Client: The target is a cupin type-2 domain-containing protein from Eubacteriales.

Target sequence: MAKPILYDLKEHDYMEGKQNGRMQVIQASPNCTIQYCQIRQPHDVGPHSHDYEQIVFIPEGECVFWVDGVPYELDQGCFCVVPPGAVHYLEAKSNMYCVDFDIFYPKRDDRKETPRVRDRHHANWEPLEEAVAKE

Starting binder: MFERVMRRLERFVNRALAGSTDPNVEAVRQFILKPAAHKVRRYMEANPGATEDEVYREVRRQVRVIVNGFLFGFFI

A model of the two together, with the target as the first chain:
């Protein structure tokens, strides 16, 4: 049985855009690539297409998300499944951050995982039964 | 007015993208005209007295941001 892979974004660096955008790329999953982005106006996000399916989830903030020229207003709790090959483009609605969490399937080979830059202690990731036995 | 502004914006986008070797440039060229059209309609609705030049210049400013994002920015 494969063990779970636990991941803490706070241990990793960000790739910075030229203004008001940054992201982390997560390659921990063997099957998917994950991306965590923070974007606010004015930003430098551009339109793009790729052969990967992309789930776009907005856990915080607001944007207009364009897929093949059709605009969708997304806010907290919304997500969009972008079909492979569709040109897509995110416009943050304001100078407040829009958080964009993306899942790509299958795993992308053209983006490297954003470097790990610190260690954090995760006592809560130790099995409880093992911790009690030590007492 | 809409059609004249759109022809000017199309020429602007074509010129701005002429040097790109990105394999997606043609798809992006066609795509950008749709946000451009949406922005022209919204601006004209909000500013019914605006001249063709006023509409073109403001929407061109917004479209240039999208074009520069494709050329030099980063992708979601």

Consultant: All structures and binding effects here are computed, and none has been tested experimentally.

Client: True or false: P35D with I66K would cost the binder some predicted binding.

Consultant: True, a great deal. Binder P35 packs against target W66, which aspartate scarcely reaches. Binder I66 touches target P47 and Y89, while lysine keeps only Y89. Charges probably suit these nonpolar surfaces poorly, though the round cannot separate the substitutions.

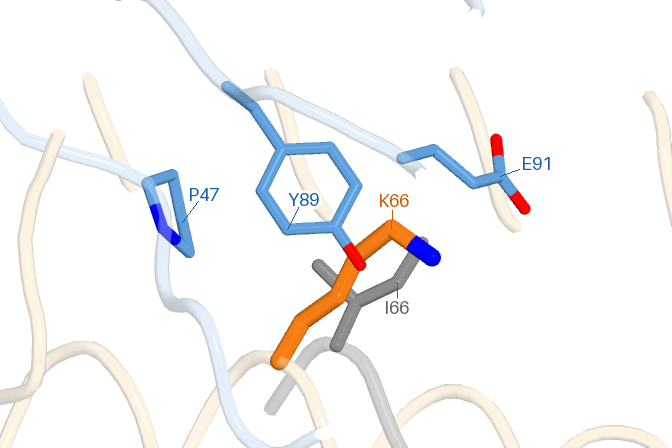
Binder I66K near target P47, Y89 and E91, with the old side chain gray, the new one orange and target residues blue. Here and below, any dashes link polar atoms that lie close in one sampled model; the text goes by what most predictions agree on, which may be fewer bonds.

Client: Is N24Q a predicted upgrade or downgrade?

Consultant: An upgrade. N24, on the binder's second helix, hydrogen-bonds to target S49. Glutamine keeps the bond to its backbone and trades the other for packing, perhaps helped by its longer reach. This becomes the working design.

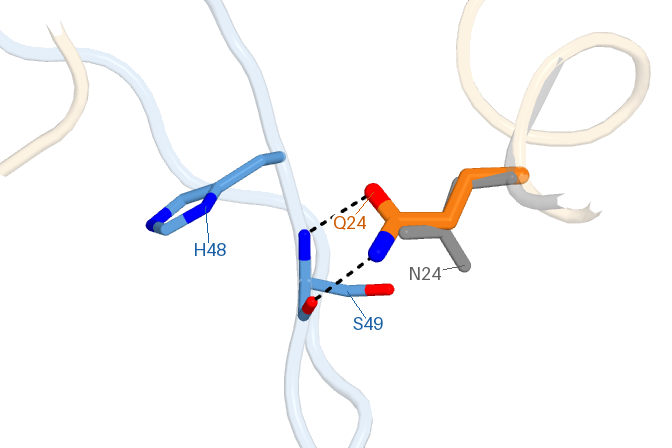
Binder N24Q beside target H48 and S49.

Client: After F70Q, is the binder expected to bind more or less avidly?

Consultant: Far less avidly. F70, on the binder's third helix, rests against target P47, which glutamine only grazes. Binder F74 also loses a backbone hydrogen bond to target D44. Aromatic rings stack well on proline, which may be what glutamine lacks.

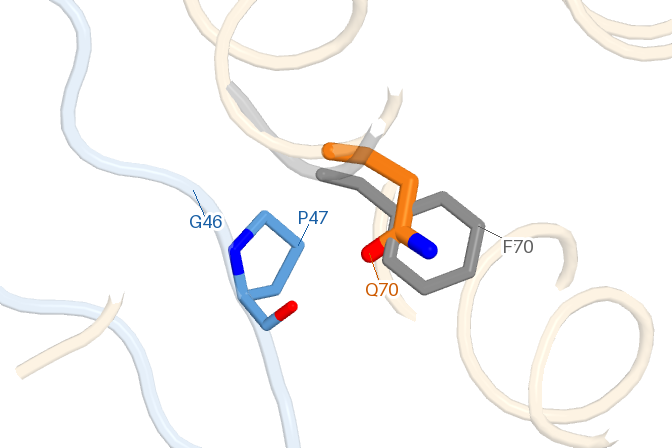
Binder F70Q beside target G46 and P47.

Client: Can you tell me how Y43F compares with the working design?

Consultant: It is predicted to bind about equally avidly. Neither residue at this position on the binder's second helix holds a steady target contact, so the hydroxyl seems dispensable. Y43 stays.

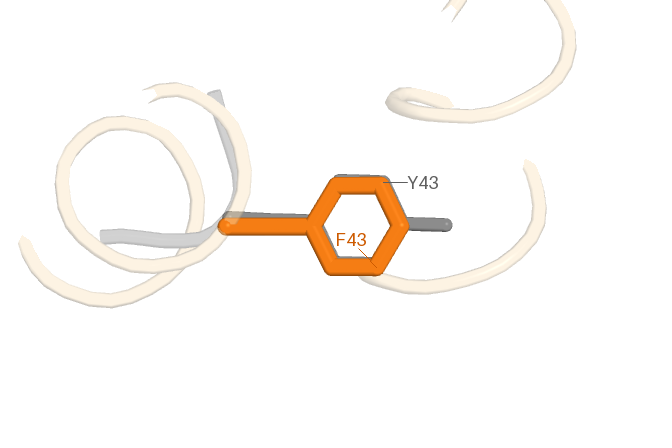
Binder Y43F, with no target residue close enough to draw.

Client: Does F31L reduce the predicted affinity?

Consultant: Yes, sharply. F31, on the binder's second helix, nestles among target P47, W66, D68, G69, V87 and Y89. Leucine retains only D68 and V87, suggesting that greasiness cannot replace the broad ring.

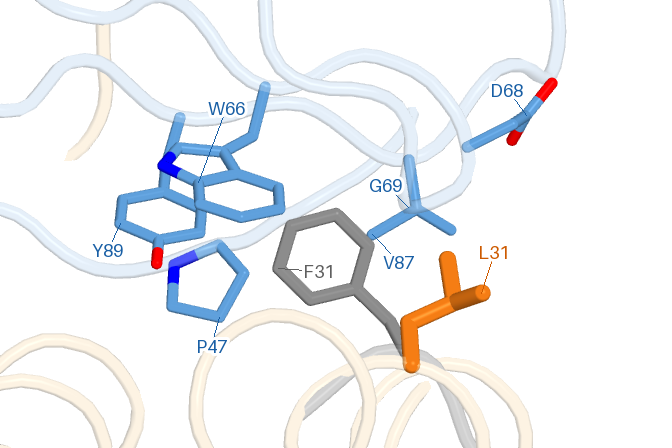
Binder F31L amid target P47, W66, D68, G69, V87 and Y89.

Client: After F75W, does modelled binding go down?

Consultant: Yes, it goes down. F75, in the binder's tail, lies against target G46, P47 and H48. Tryptophan keeps the backbone hydrogen bond to target R111 but moves to G17, M23 and V45, and binder F74 loses its backbone bond to target D44. The bulkier ring may unsettle the tail.

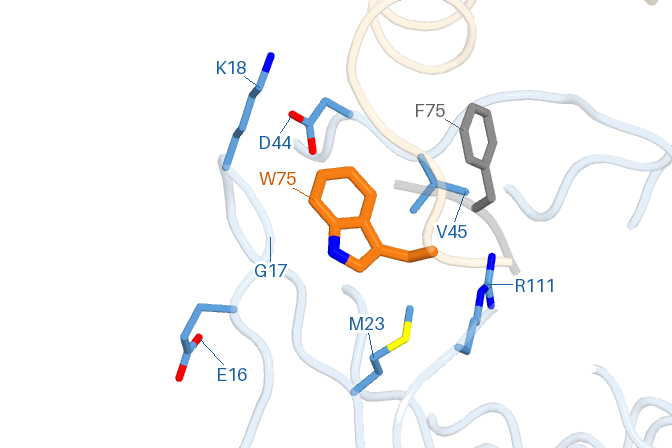
Binder F75W near target G17, M23, V45 and R111.

Client: True or false: Q24E with F75K would cost predicted binding.

Consultant: False; the model shows a gain. Binder E24 keeps the bond to target S49's backbone, adds another to that serine and touches H48. Binder K75 gives up target G46 and P47 but retains H48 and the backbone bond to R111, so a ring appears unnecessary there. Both enter the working design, and neither can be credited alone.

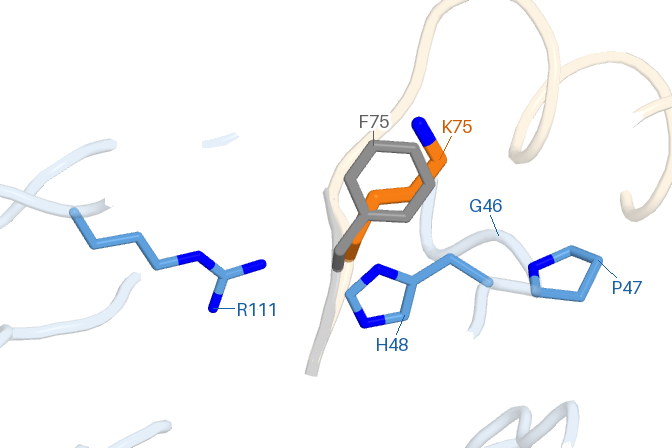
Binder F75K near target G46, P47, H48 and R111.

Client: For predicted binding, is F31N an upgrade or a downgrade?

Consultant: A downgrade. Asparagine touches target D68 and V87 and hydrogen-bonds to the G69 backbone, but loses P47, W66 and Y89. The new bond apparently cannot repay the missing ring.

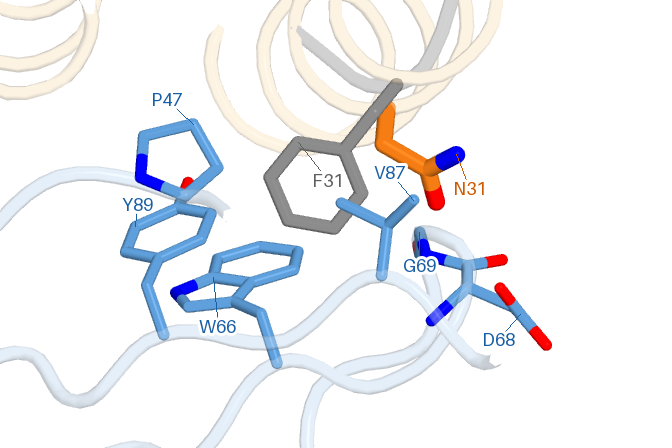
Binder F31N amid target P47, W66, D68, G69, V87 and Y89.

Client: After P35V, is modelled binding more or less avid?

Consultant: More avid. Valine packs against target W66 as proline does, while binder F31 gains target H88 and binder H38 gains target P71. Removing a proline from within the second helix plausibly lets it settle better. V35 joins the working design.

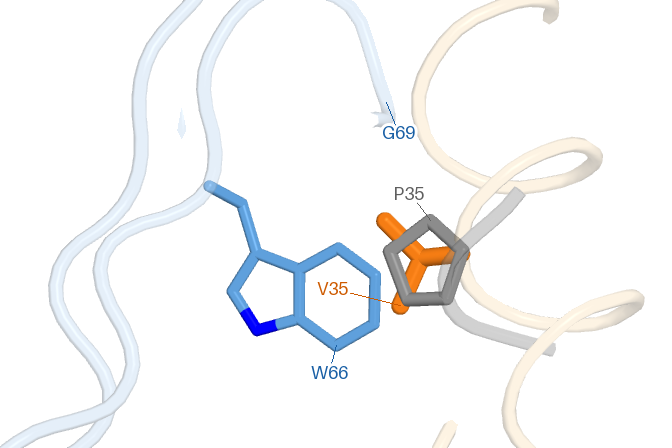
Binder P35V beside target W66 and G69.

Client: Would the binder's G69E variant bind less or more avidly than the working design?

Consultant: Less avidly, by prediction. This third-helix glycine only brushes target D44, V45 and G46. Glutamate hydrogen-bonds to target Y89 and the H43 backbone, but binder F70 loses target P47, and binder F74 loses target G21 and R22. The added side chain may displace better contacts.

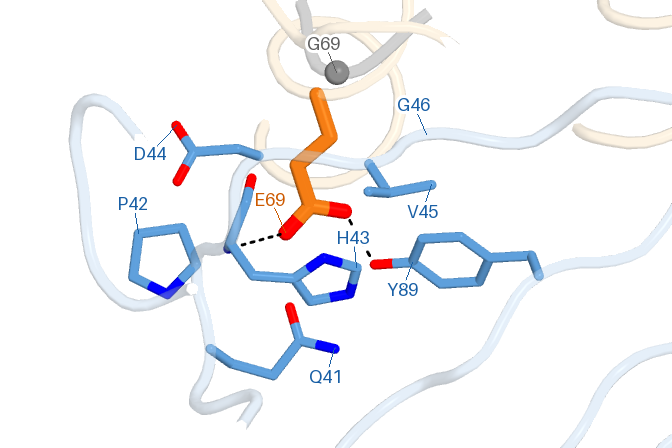
Binder G69E near target H43, D44, V45, G46 and Y89.

Client: Does D22A with E24D reduce the computed affinity?

Consultant: No, it stays about the same. Binder loop position 22 has no steady target contact either way. The shorter D24 keeps only the bond to target S49's backbone, losing the other S49 bond and H48 without evident cost. Neither substitution is kept.

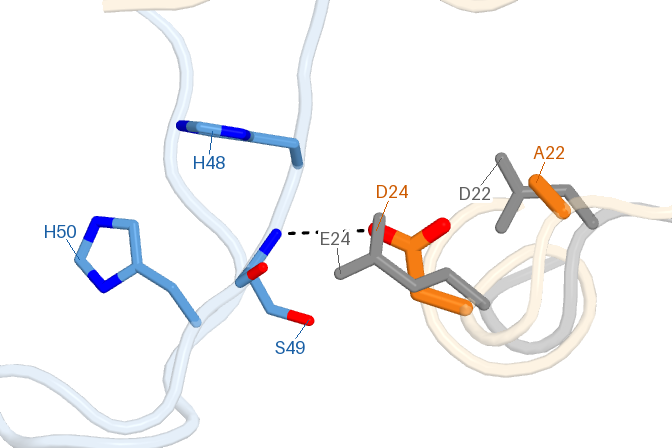
Binder E24D and D22A, with target H48, S49 and H50.

Client: With F70H, is predicted binding going down?

Consultant: No, it stays level. Histidine packs against target P47 like phenylalanine and also hydrogen-bonds to its backbone. Given the glutamine result, a flat ring seems to matter here, even a polar one. F70 remains.

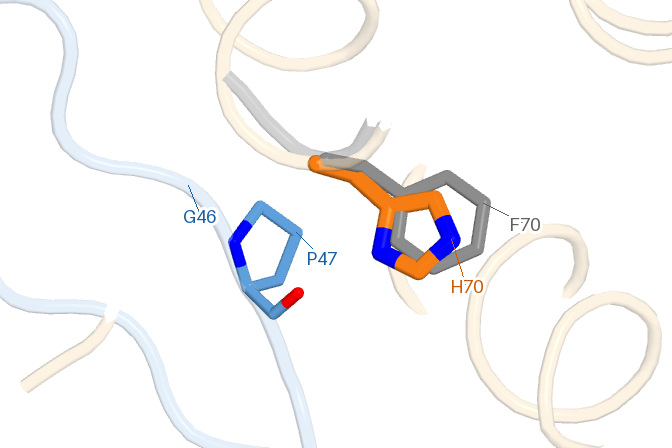
Binder F70H beside target G46 and P47.

Client: True or false: F31L with K39E would cost predicted binding.

Consultant: True, and heavily. Leucine reaches only target G69 and V87. Binder K39, on the second helix, forms a salt bridge with target E91, which the like-charged glutamate cannot. F31L is very costly alone, so the bridge's value remains uncertain.

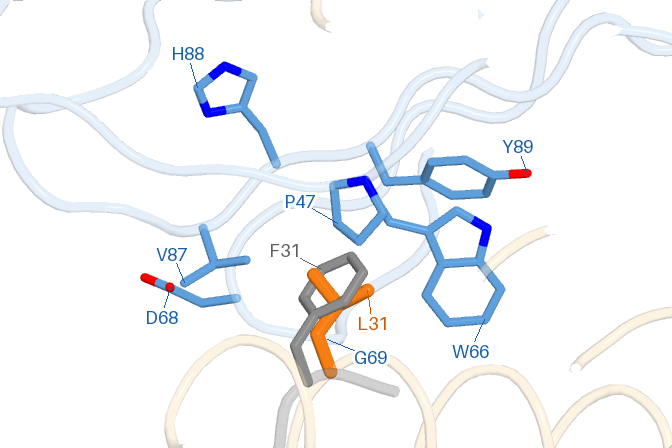
Binder F31L amid target P47, W66, G69, V87, H88 and Y89.

Client: Is V28I an upgrade or a downgrade in the model?

Consultant: Neither; a sideways move. On the binder's second helix, isoleucine packs against target P47 and V87, which valine just skims. Binder E24 loses target H48, possibly offsetting that. V28 stays.

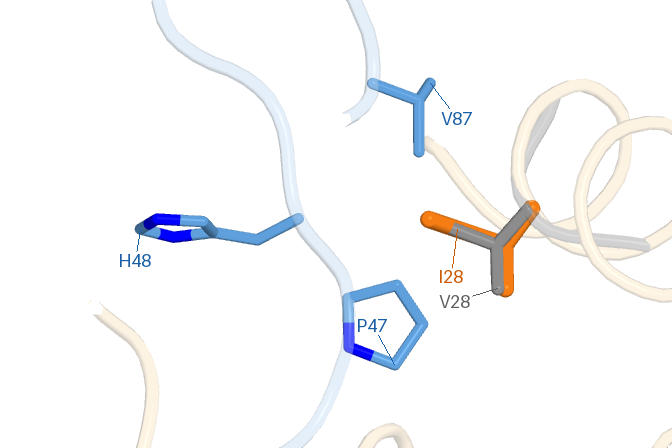
Binder V28I near target P47, H48 and V87.

Client: After F31Y with I76V, should we expect more or less avid binding?

Consultant: Much less avid, it seems. Tyrosine preserves the ring's contacts and adds hydrogen bonds to the backbones of target W66 and Y89. At the binder's tip, valine keeps target C37, loses I39 and gains a backbone bond to H48. These contacts do not readily explain so large a drop, and either substitution could be responsible.

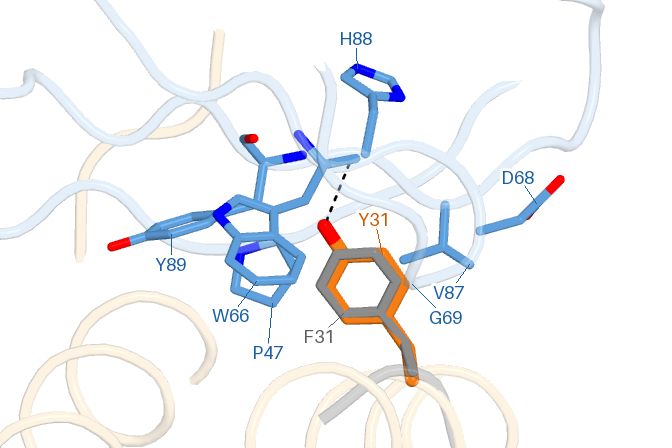
Binder F31Y amid target P47, W66, G69, V87, H88 and Y89.

Client: How does K34L with F74M compare with the working design?

Consultant: About equally avid, by prediction. Binder position 34 touches target G69 either way. In the tail, methionine loses target G17, D44 and V45 packing but keeps G21, R22, M23, I39 and the backbone bonds to D44 and G46. A flexible nonpolar chain appears adequate in this pairing. Neither substitution carries forward.

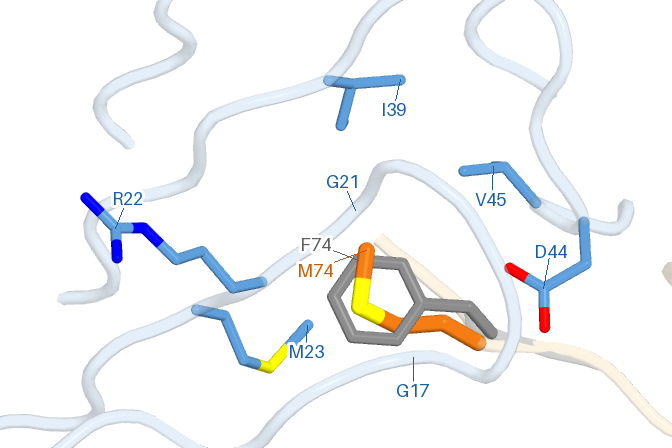
Binder F74M among target G17, G21, R22, M23, I39, D44 and V45.

Client: Does H38V reduce the predicted affinity?

Consultant: No, it leaves it much as is. Both residues pack from the binder's second helix against target W66 and P71, so histidine's polar groups seem unnecessary. H38 stays.

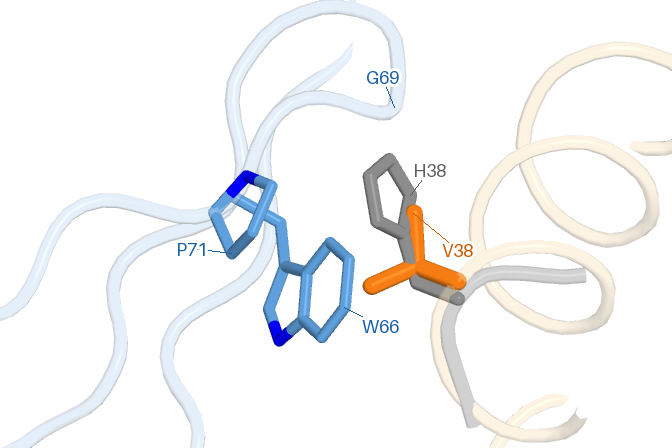
Binder H38V near target W66, G69 and P71.

Client: After V35A with F74W, does computed binding fall?

Consultant: Yes, it falls. Alanine still touches target W66, though with less surface to offer. Tryptophan keeps the backbone bonds and most of phenylalanine's packing but loses target V45, and binder E24 loses target H48. Thinner packing at 35 or crowding at 74 could be responsible.

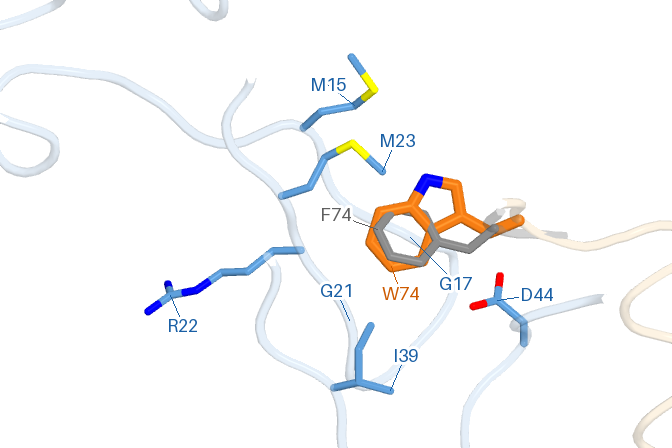
Binder F74W among target G17, G21, R22, M23, I39 and D44.

Client: True or false: I66D would cost predicted binding.

Consultant: True, a large amount. On the binder's third helix, aspartate touches and hydrogen-bonds to target Y89 but loses P47, as lysine does. This suggests the position needs a nonpolar side chain spanning both.

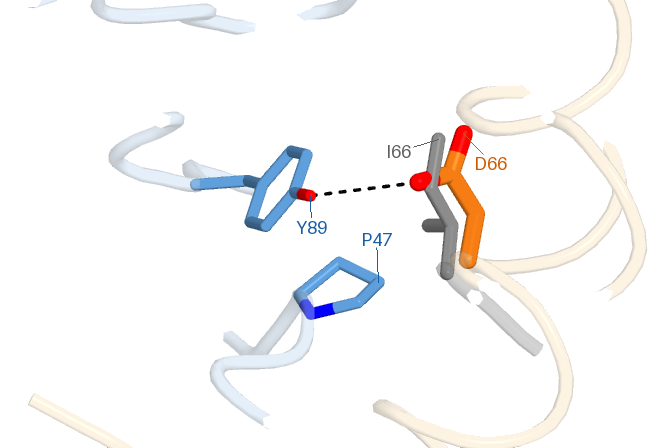
Binder I66D beside target P47 and Y89.

Client: Which design is best overall?

Consultant: The one carrying N24E, P35V and F75K relative to the start, with far better predicted binding and a confidently modelled interface.

Final binder: MFERVMRRLERFVNRALAGSTDPEVEAVRQFILKVAAHKVRRYMEANPGATEDEVYREVRRQVRVIVNGFLFGFKI

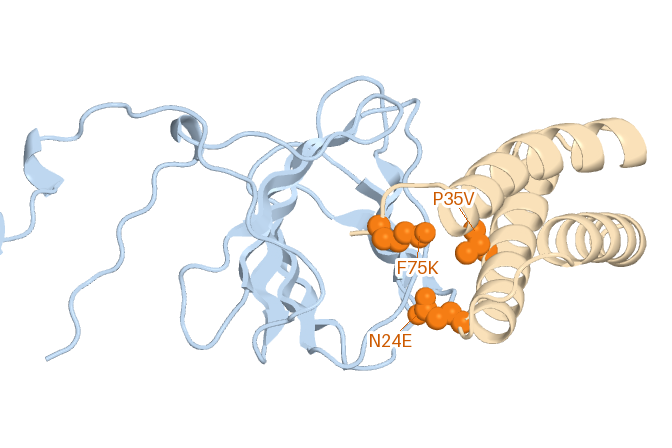
The final complex, with the target pale blue, the binder pale orange and side chains that differ from the start as orange spheres.

Client: What does this target want from a binder?

Consultant: The predictions favor nonpolar cover over target P47, W66, V87 and Y89: phenylalanine at binder position 31, isoleucine at 66, an aromatic ring at 70, and valine rather than proline at 35. They also favor glutamine or an acidic residue at 24, hydrogen-bonding to target S49.

In the binder's tail, phenylalanine or possibly methionine at 74 fits against target M23 and I39, with backbone bonds to D44 and G46. Lysine suits 75, at least alongside E24. Binder I76, against target C37 and I39, and binder K39, paired with target E91, are sensible to retain, though neither is tested alone.

The predictions argue against losing the ring at binder 31 or 70, putting a charge at 66, replacing glycine 69 with glutamate, or placing tryptophan at 75. New hydrogen bonds generally fail to make up for lost central packing.